# Reshaping a nanobody interface with a YbaB/EbfC family protein

The starting design is a 113-residue nanobody that sits across a helix, a loop and neighbouring strands of its target, a YbaB/EbfC family DNA-binding protein from *Actinomadura logoneensis*. All structures and outcomes here are computed predictions; none is measured.

Target sequence: MGMGDLDEAANRMSIIEDQVTEYTNRLDSAFALVSSSFFVGEIGDGLGTVVINGAGDLVEVNFAPERVCETRAQELSEKLMAALASARAEKFERLRGDLKRAAREIIF

Starting design: EVQLVESGGGVVQPGGSLRLSCVASRIISSIDIMAWYRQTPGNQRDWLATILRSGLTMYADSVKGRFTVSRDNAKNTVYLQMNSLRPEDTALYYCRDETGDYWGQGTLVTVSS

Structure prediction before any mutation:
Amino acid sequence: MGMGDLDEAANRMSIIEDQVTEYTNRLDSAFALVSSSFFVGEIGDGLGTVVINGAGDLVEVNFAPERVCETRAQELSEKLMAALASARAEKFERLRGDLKRAAREIIF
Amino acid sequence: EVQLVESGGGVVQPGGSLRLSCVASRIISSIDIMAWYRQTPGNQRDWLATILRSGLTMYADSVKGRFTVSRDNAKNTVYLQMNSLRPEDTALYYCRDETGDYWGQGTLVTVSS
């Protein structure tokens, strides 16, 4: 058995360690990017928008005043909840896409 | 589709100031949420500042008090005023449309004597 066999095994392990580190860093970047992002949900029938942050908290609601005045309170409430759900779905889809991109760039 | 063009980057001495601009080519969502990021070679893009549709602003701790984001909706433009610049602020600066997840090509800022 030559020295080349021991050196080759050590080199393969070092490459694996580097790949795991790079994978972890790319995943952390994807989570960090979503955490600093904001997501918009449209309130149906042109009533406005809602905005959430990366933690999922509601941070802003923008109404179209004329449209809101023409809308029943119960209908407005239902559309607001749907808009919030839509914004949260956008957050999930962006995270999923970012994680898929991070995983695709692994050198394995 | 939104196209974003950053400008205003350049070379400046420590303690100096620069104002970056980001012009969006599309008017339809001109009141979208806009953000500024920066990146150095080999590193992740770091979030710096966000301006909401309402005009509310948020900043990363590393730039709070030194950087100011603002918008001119009539010009479909977002600005980043950078004051008290330090060598560690040297980076490629990007604006981002958070609604459509679009990025500009970036403008280079170099802070050196």

Numbering is sequential along each chain, without an antibody scheme. In the binder's framework, Tyr37, Gln44, Trp47 and Trp103 cover the target helix at Ser29, Leu33 and Ser36. From the binding loops CDR1 and CDR2, Ile33, Thr50 and Met58 surround target Phe38, while Leu52 and Ser54 meet target Glu60. In CDR3, Arg96 and Glu98 hydrogen-bond to target Ser37, and Glu98 pairs with target Arg94.

Each step alters the best design so far, called the parent.

## Step 1: p.Leu52Tyr

With the parent as the baseline, p.Leu52Tyr lowers predicted affinity. In CDR2, Leu52 rests against target Glu60. The variant cannot be placed reliably, so crowding by the larger ring is only a possibility. Leucine stays.

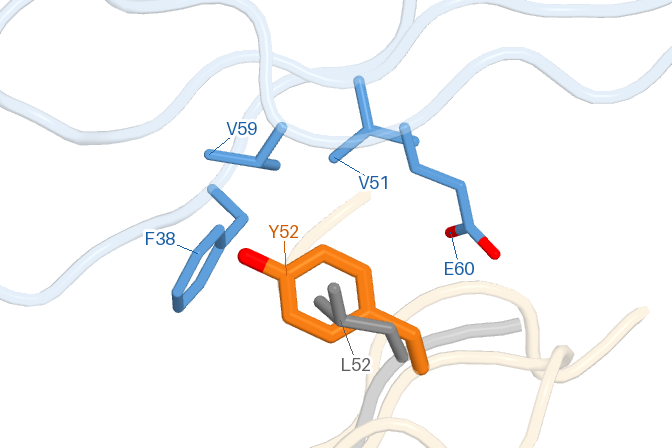
Binder p.Leu52Tyr is overlaid on the parent's pose, with the old side chain gray, the new one orange, and target Phe38, Val51, Val59 and Glu60 blue. These views use one predicted model apiece and draw its polar contacts as dashes; the text counts only contacts that most of the models share.

## Step 2: p.Leu52Asn

The outcome of p.Leu52Asn is a predicted loss of binding. Again the variant's placement is uncertain. Asparagine is close to leucine in size but polar, which suggests that the site prefers a nonpolar side chain. The parent stands.

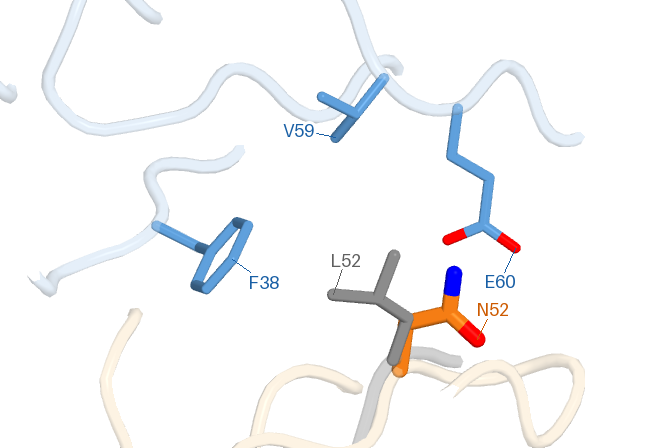
Binder p.Leu52Asn is overlaid on the parent's pose near target Phe38, Val59 and Glu60.

## Step 3: p.Glu98Asp

Under p.Glu98Asp, predicted affinity goes up sharply. The aspartate keeps glutamate's salt bridge and backbone hydrogen bond with target Arg94. It still lies against target Ser37, but trades the hydrogen bond there for one to the backbone of target Phe38. Binder Asp101 loses its packing against target Arg94.

Being one methylene shorter probably lets aspartate fit the target loop better without giving up the charge pair. Asp98 is carried forward.

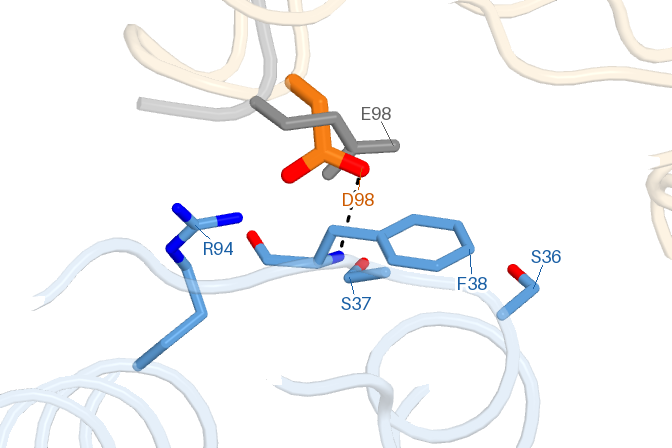
Binder p.Glu98Asp is shown with target Ser36, Ser37, Phe38 and Arg94.

## Step 4: p.Asp32Gly

With p.Asp32Gly, modelled binding goes up. Neither residue at this CDR1 position makes lasting contact with the target, so the contacts do not explain the gain. Gly32 joins the parent.

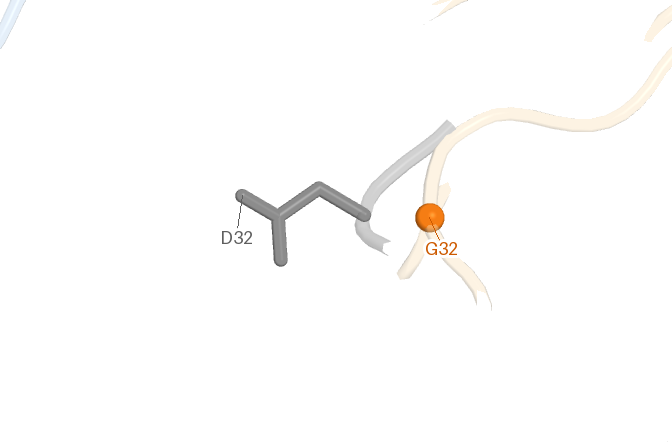
Binder p.Asp32Gly has no target residue near enough to draw.

## Step 5: p.Ser54Thr

Relative to the parent, p.Ser54Thr lowers predicted affinity. Threonine preserves serine's hydrogen bond to target Glu60 and adds packing there, but binder Leu52 loses a contact that it makes with target Phe38 in the parent. The extra methyl group may disturb the seating of CDR2. Ser54 stays.

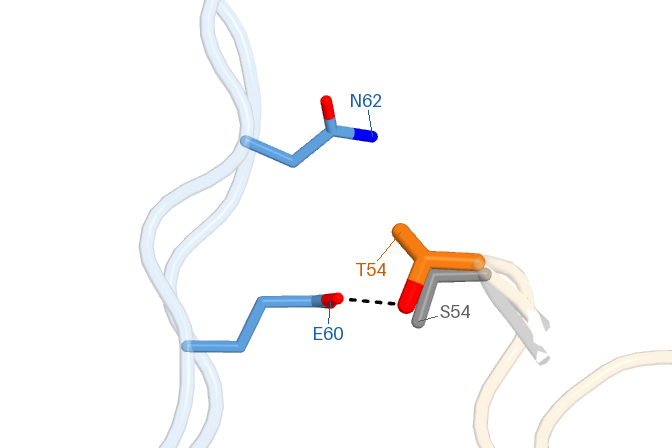
Binder p.Ser54Thr is shown with target Glu60 and Asn62.

## Step 6: p.Thr50Ser/p.Ser54Arg/p.Asp98Thr

The outcome of p.Thr50Ser/p.Ser54Arg/p.Asp98Thr is a large predicted loss of binding. Ser50 maintains the contact with target Phe38. Arg54 lies against target Asn62, and the hydrogen bond to target Glu60 is gone. Of aspartate's interactions, Thr98 retains only the backbone hydrogen bond with target Arg94. This step alone cannot apportion the loss, and none of its substitutions is kept.

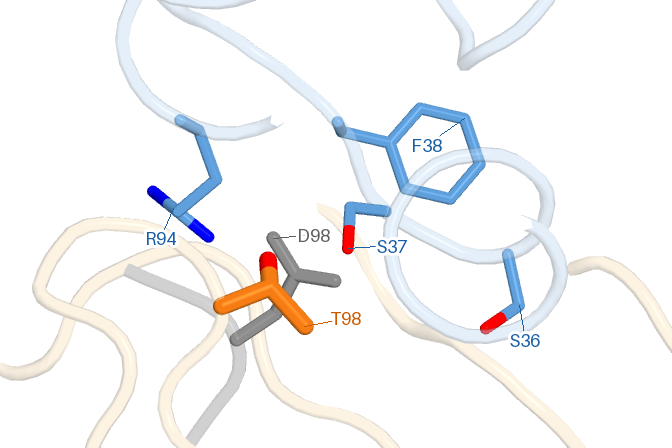
Binder p.Asp98Thr is shown with target Ser36, Ser37, Phe38 and Arg94.

## Step 7: p.Gly100Arg

Under p.Gly100Arg, computed affinity holds steady. Neither glycine nor arginine engages the target consistently from this CDR3 position, which may explain why a large, charged side chain is tolerated. The parent is unchanged.

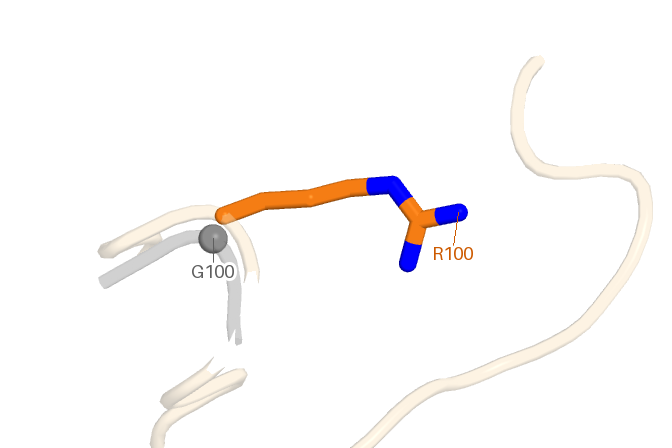
Binder p.Gly100Arg has no target residue near enough to draw.

## Step 8: p.Met58Gly

With p.Met58Gly, predicted binding goes down sharply. Methionine presses against target Phe38, whereas glycine only grazes it and target Ser36. The binder shifts: its Ile33 leaves target Phe38, and its Tyr37 loses both the packing against target Leu33 and the hydrogen bond to target Ser36.

New contacts, from binder Trp47 to target Leu33 and from binder Arg53 to target Glu60 and Asn62, do not compensate. A substantial side chain at position 58 appears to brace the wider interface, and the substitution is dropped.

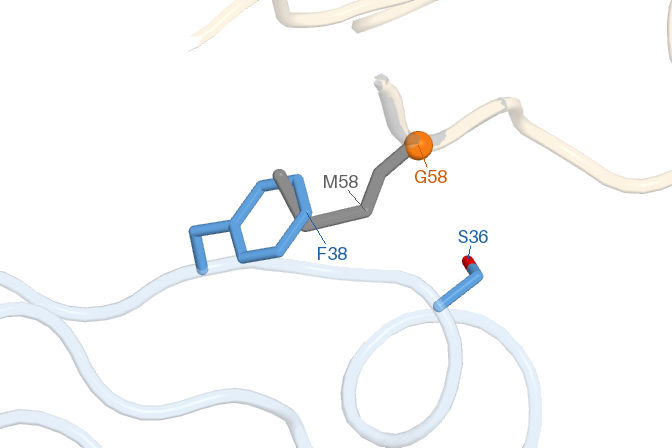
Binder p.Met58Gly is shown near target Ser36 and Phe38, with the parent overlaid on the new pose.

## Step 9: p.Ser54His/p.Arg96Ser/p.Asp98Tyr

Against the parent, p.Ser54His/p.Arg96Ser/p.Asp98Tyr greatly lowers predicted affinity. The replaced residues supply hydrogen bonds to target Glu60, Ser37 and Phe38, packing against target Leu33 and the salt bridge to target Arg94. No dependable pose emerges, and no single substitution can be blamed. The parent stands.

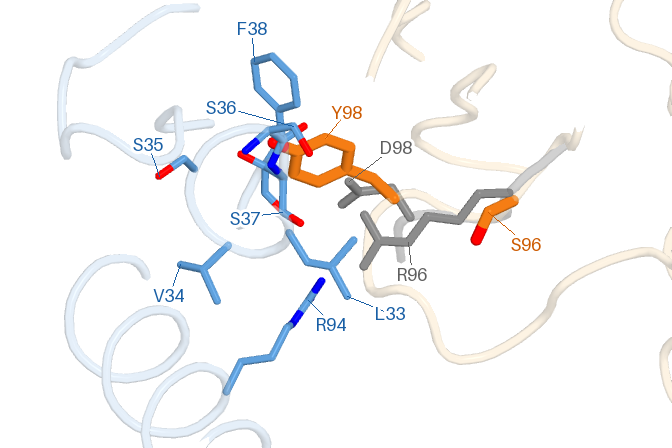
Binder p.Arg96Ser/p.Asp98Tyr is overlaid on the parent's pose near target Leu33, Ser37, Phe38 and Arg94.

## Step 10: p.Asp98Thr

The outcome of p.Asp98Thr alone is a large loss of modelled binding. Threonine keeps the backbone hydrogen bond with target Arg94 but, being neutral, cannot form the salt bridge. Its position also loses contact with target Ser37 and Phe38. Elsewhere, binder Arg96 gains a hydrogen bond to the backbone of target Leu33, and binder Gln44 loses one to target Ser29.

This substitution could therefore explain much of step 6, although it does not clear the others made there. Asp98 stays.

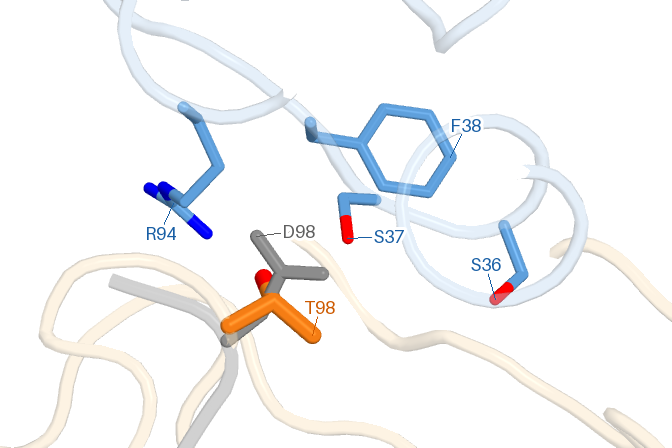
Binder p.Asp98Thr appears beside target Ser36, Ser37, Phe38 and Arg94.

## Step 11: p.Leu56Met

Under p.Leu56Met, expected affinity holds steady. Both side chains merely brush target Val59 and Glu60, so this CDR2 position seems to contribute little. Leucine is retained.

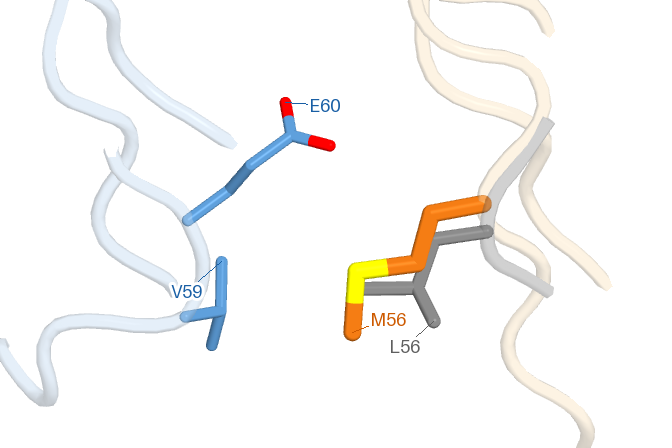
Binder p.Leu56Met is shown with target Val59 and Glu60.

## Step 12: p.Ile28Thr/p.Met58Phe/p.Gly100Arg

With p.Ile28Thr/p.Met58Phe/p.Gly100Arg, predicted binding goes up. Phe58 keeps methionine's contact with target Phe38 and also reaches target Val59, a nonpolar surface suited to an aromatic ring. Binder positions 28, in CDR1, and 100 make no lasting target contact before or after.

Phe58 is a plausible source of the gain, especially as Arg100 is neutral in step 7, but its effect is not isolated. All three substitutions are carried forward.

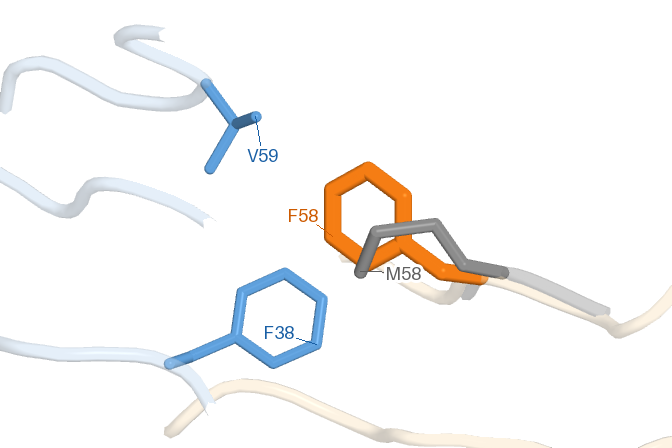
Binder p.Met58Phe is shown with target Phe38 and Val59.

## Step 13: p.Asp98Phe

With the new parent as the baseline, p.Asp98Phe greatly lowers predicted affinity. The variant has no reliable placement. A phenyl ring can reproduce neither aspartate's hydrogen bond to target Phe38 nor its salt bridge to target Arg94, which probably accounts for the loss. Asp98 remains.

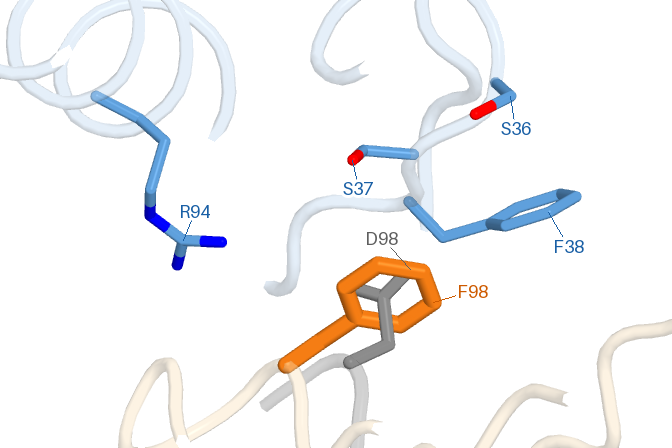
Binder p.Asp98Phe is shown with target Ser36, Ser37, Phe38 and Arg94.

## Step 14: p.Leu52Val

The outcome of p.Leu52Val is a predicted loss of binding. In this parent, Leu52 nestles against target Phe38, Val51 and Glu60; the shorter valine misses the first and only skims the others. Together with steps 1 and 2, this suggests that length, shape and nonpolar character all matter. Leucine stays.

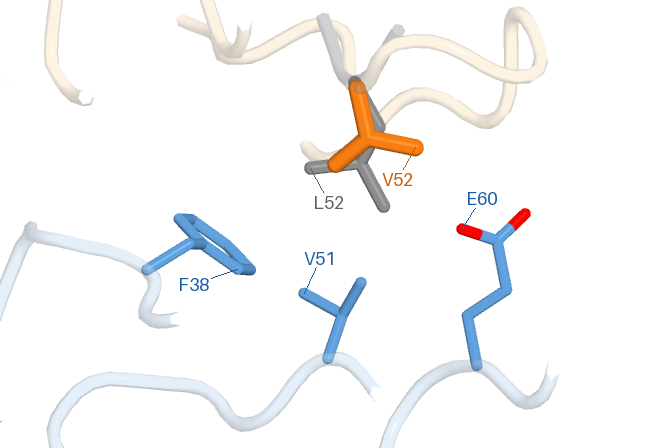
Binder p.Leu52Val is shown with target Phe38, Val51 and Glu60.

## Step 15: p.Ile33Tyr

Under p.Ile33Tyr, computed affinity goes down steeply. Ile33 sits against target Phe38. Tyrosine may be too bulky for that space, though the variant's pose is too uncertain to show it. Ile33 is kept.

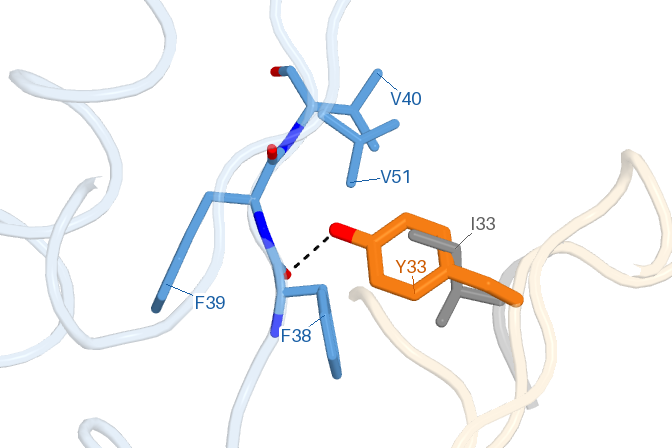
Binder p.Ile33Tyr is shown with target Phe38, Phe39, Val40 and Val51.

## Step 16: p.Ser54Ile

With p.Ser54Ile, predicted binding falls sharply. Isoleucine touches target Glu60 but lacks the hydroxyl to hydrogen-bond with it. Threonine, which is also branched but keeps that bond, costs less in step 5, so both small size and hydrogen bonding appear to count. Ser54 remains.

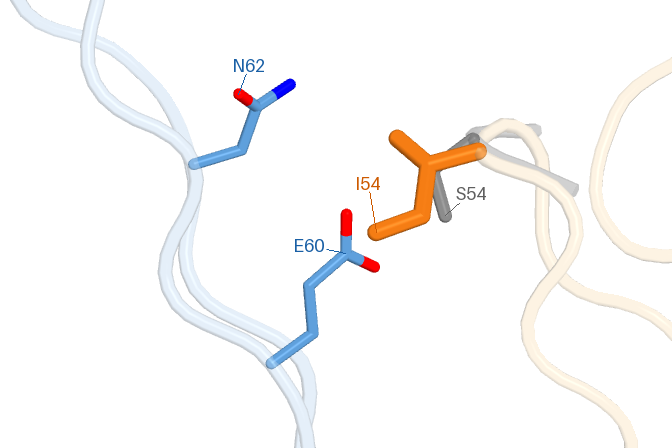
Binder p.Ser54Ile is shown with target Glu60 and Asn62.

## Step 17: p.Phe58Asn/p.Asp98Glu/p.Arg100Gly

Compared with the parent, p.Phe58Asn/p.Asp98Glu/p.Arg100Gly greatly lowers predicted affinity. The variant cannot be positioned with confidence. It removes the ring that meets target Phe38 and Val59 and reverses step 3; either change could hurt, but their effects are not separated. The parent stands.

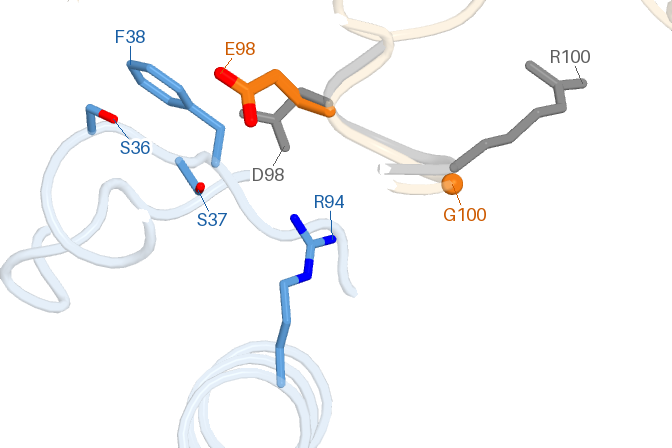
Binder p.Asp98Glu/p.Arg100Gly is overlaid on the parent's pose near target Ser36, Ser37, Phe38 and Arg94.

## Step 18: p.Leu56Val

The outcome of p.Leu56Val is no real change in predicted binding. Leu56 leans on target Glu60 in this parent, and valine scarcely reaches it. As in step 11, the contact seems to matter little. Leucine is retained.

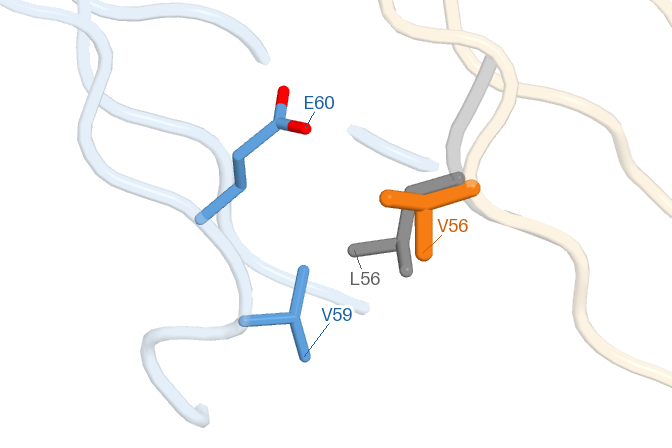
Binder p.Leu56Val is shown with target Val59 and Glu60.

## The resulting design and what the target favors

The best design comes from step 12 and carries p.Ile28Thr/p.Asp32Gly/p.Met58Phe/p.Glu98Asp/p.Gly100Arg. Its interface is modelled with confidence, and its predicted binding is far better than that of the starting design.

Final design: EVQLVESGGGVVQPGGSLRLSCVASRITSSIGIMAWYRQTPGNQRDWLATILRSGLTFYADSVKGRFTVSRDNAKNTVYLQMNSLRPEDTALYYCRDDTRDYWGQGTLVTVSS

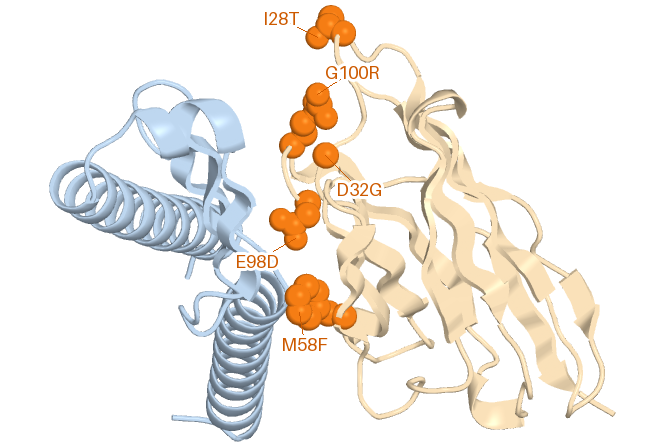
The final complex shows the target in pale blue, the binder in pale orange, and side chains that differ from the start as orange spheres.

The predictions most clearly favor a short acidic side chain at binder position 98, where aspartate links target Arg94 to the backbone of target Phe38. Glutamate, threonine and phenylalanine all fare far worse. Around the target's Phe38 ring, they favor closely fitted nonpolar binder residues: Ile33, Leu52 and a large side chain such as phenylalanine at 58. Opposite target Glu60, they favor the small hydrogen-bond donor Ser54.

Binder Tyr37, Gln44, Trp47, Thr50, Arg96 and Trp103 also contact the target helix and loop, although none is varied alone. Binder Gly32 is favored for reasons the contacts do not reveal, and positions 56 and 100 tolerate the substitutions tried.

In the binder, the predictions argue against tyrosine at 33 or 52, a shorter or polar residue at 52, branching at 54, removing the side chain at 58, and giving up the aspartate at 98.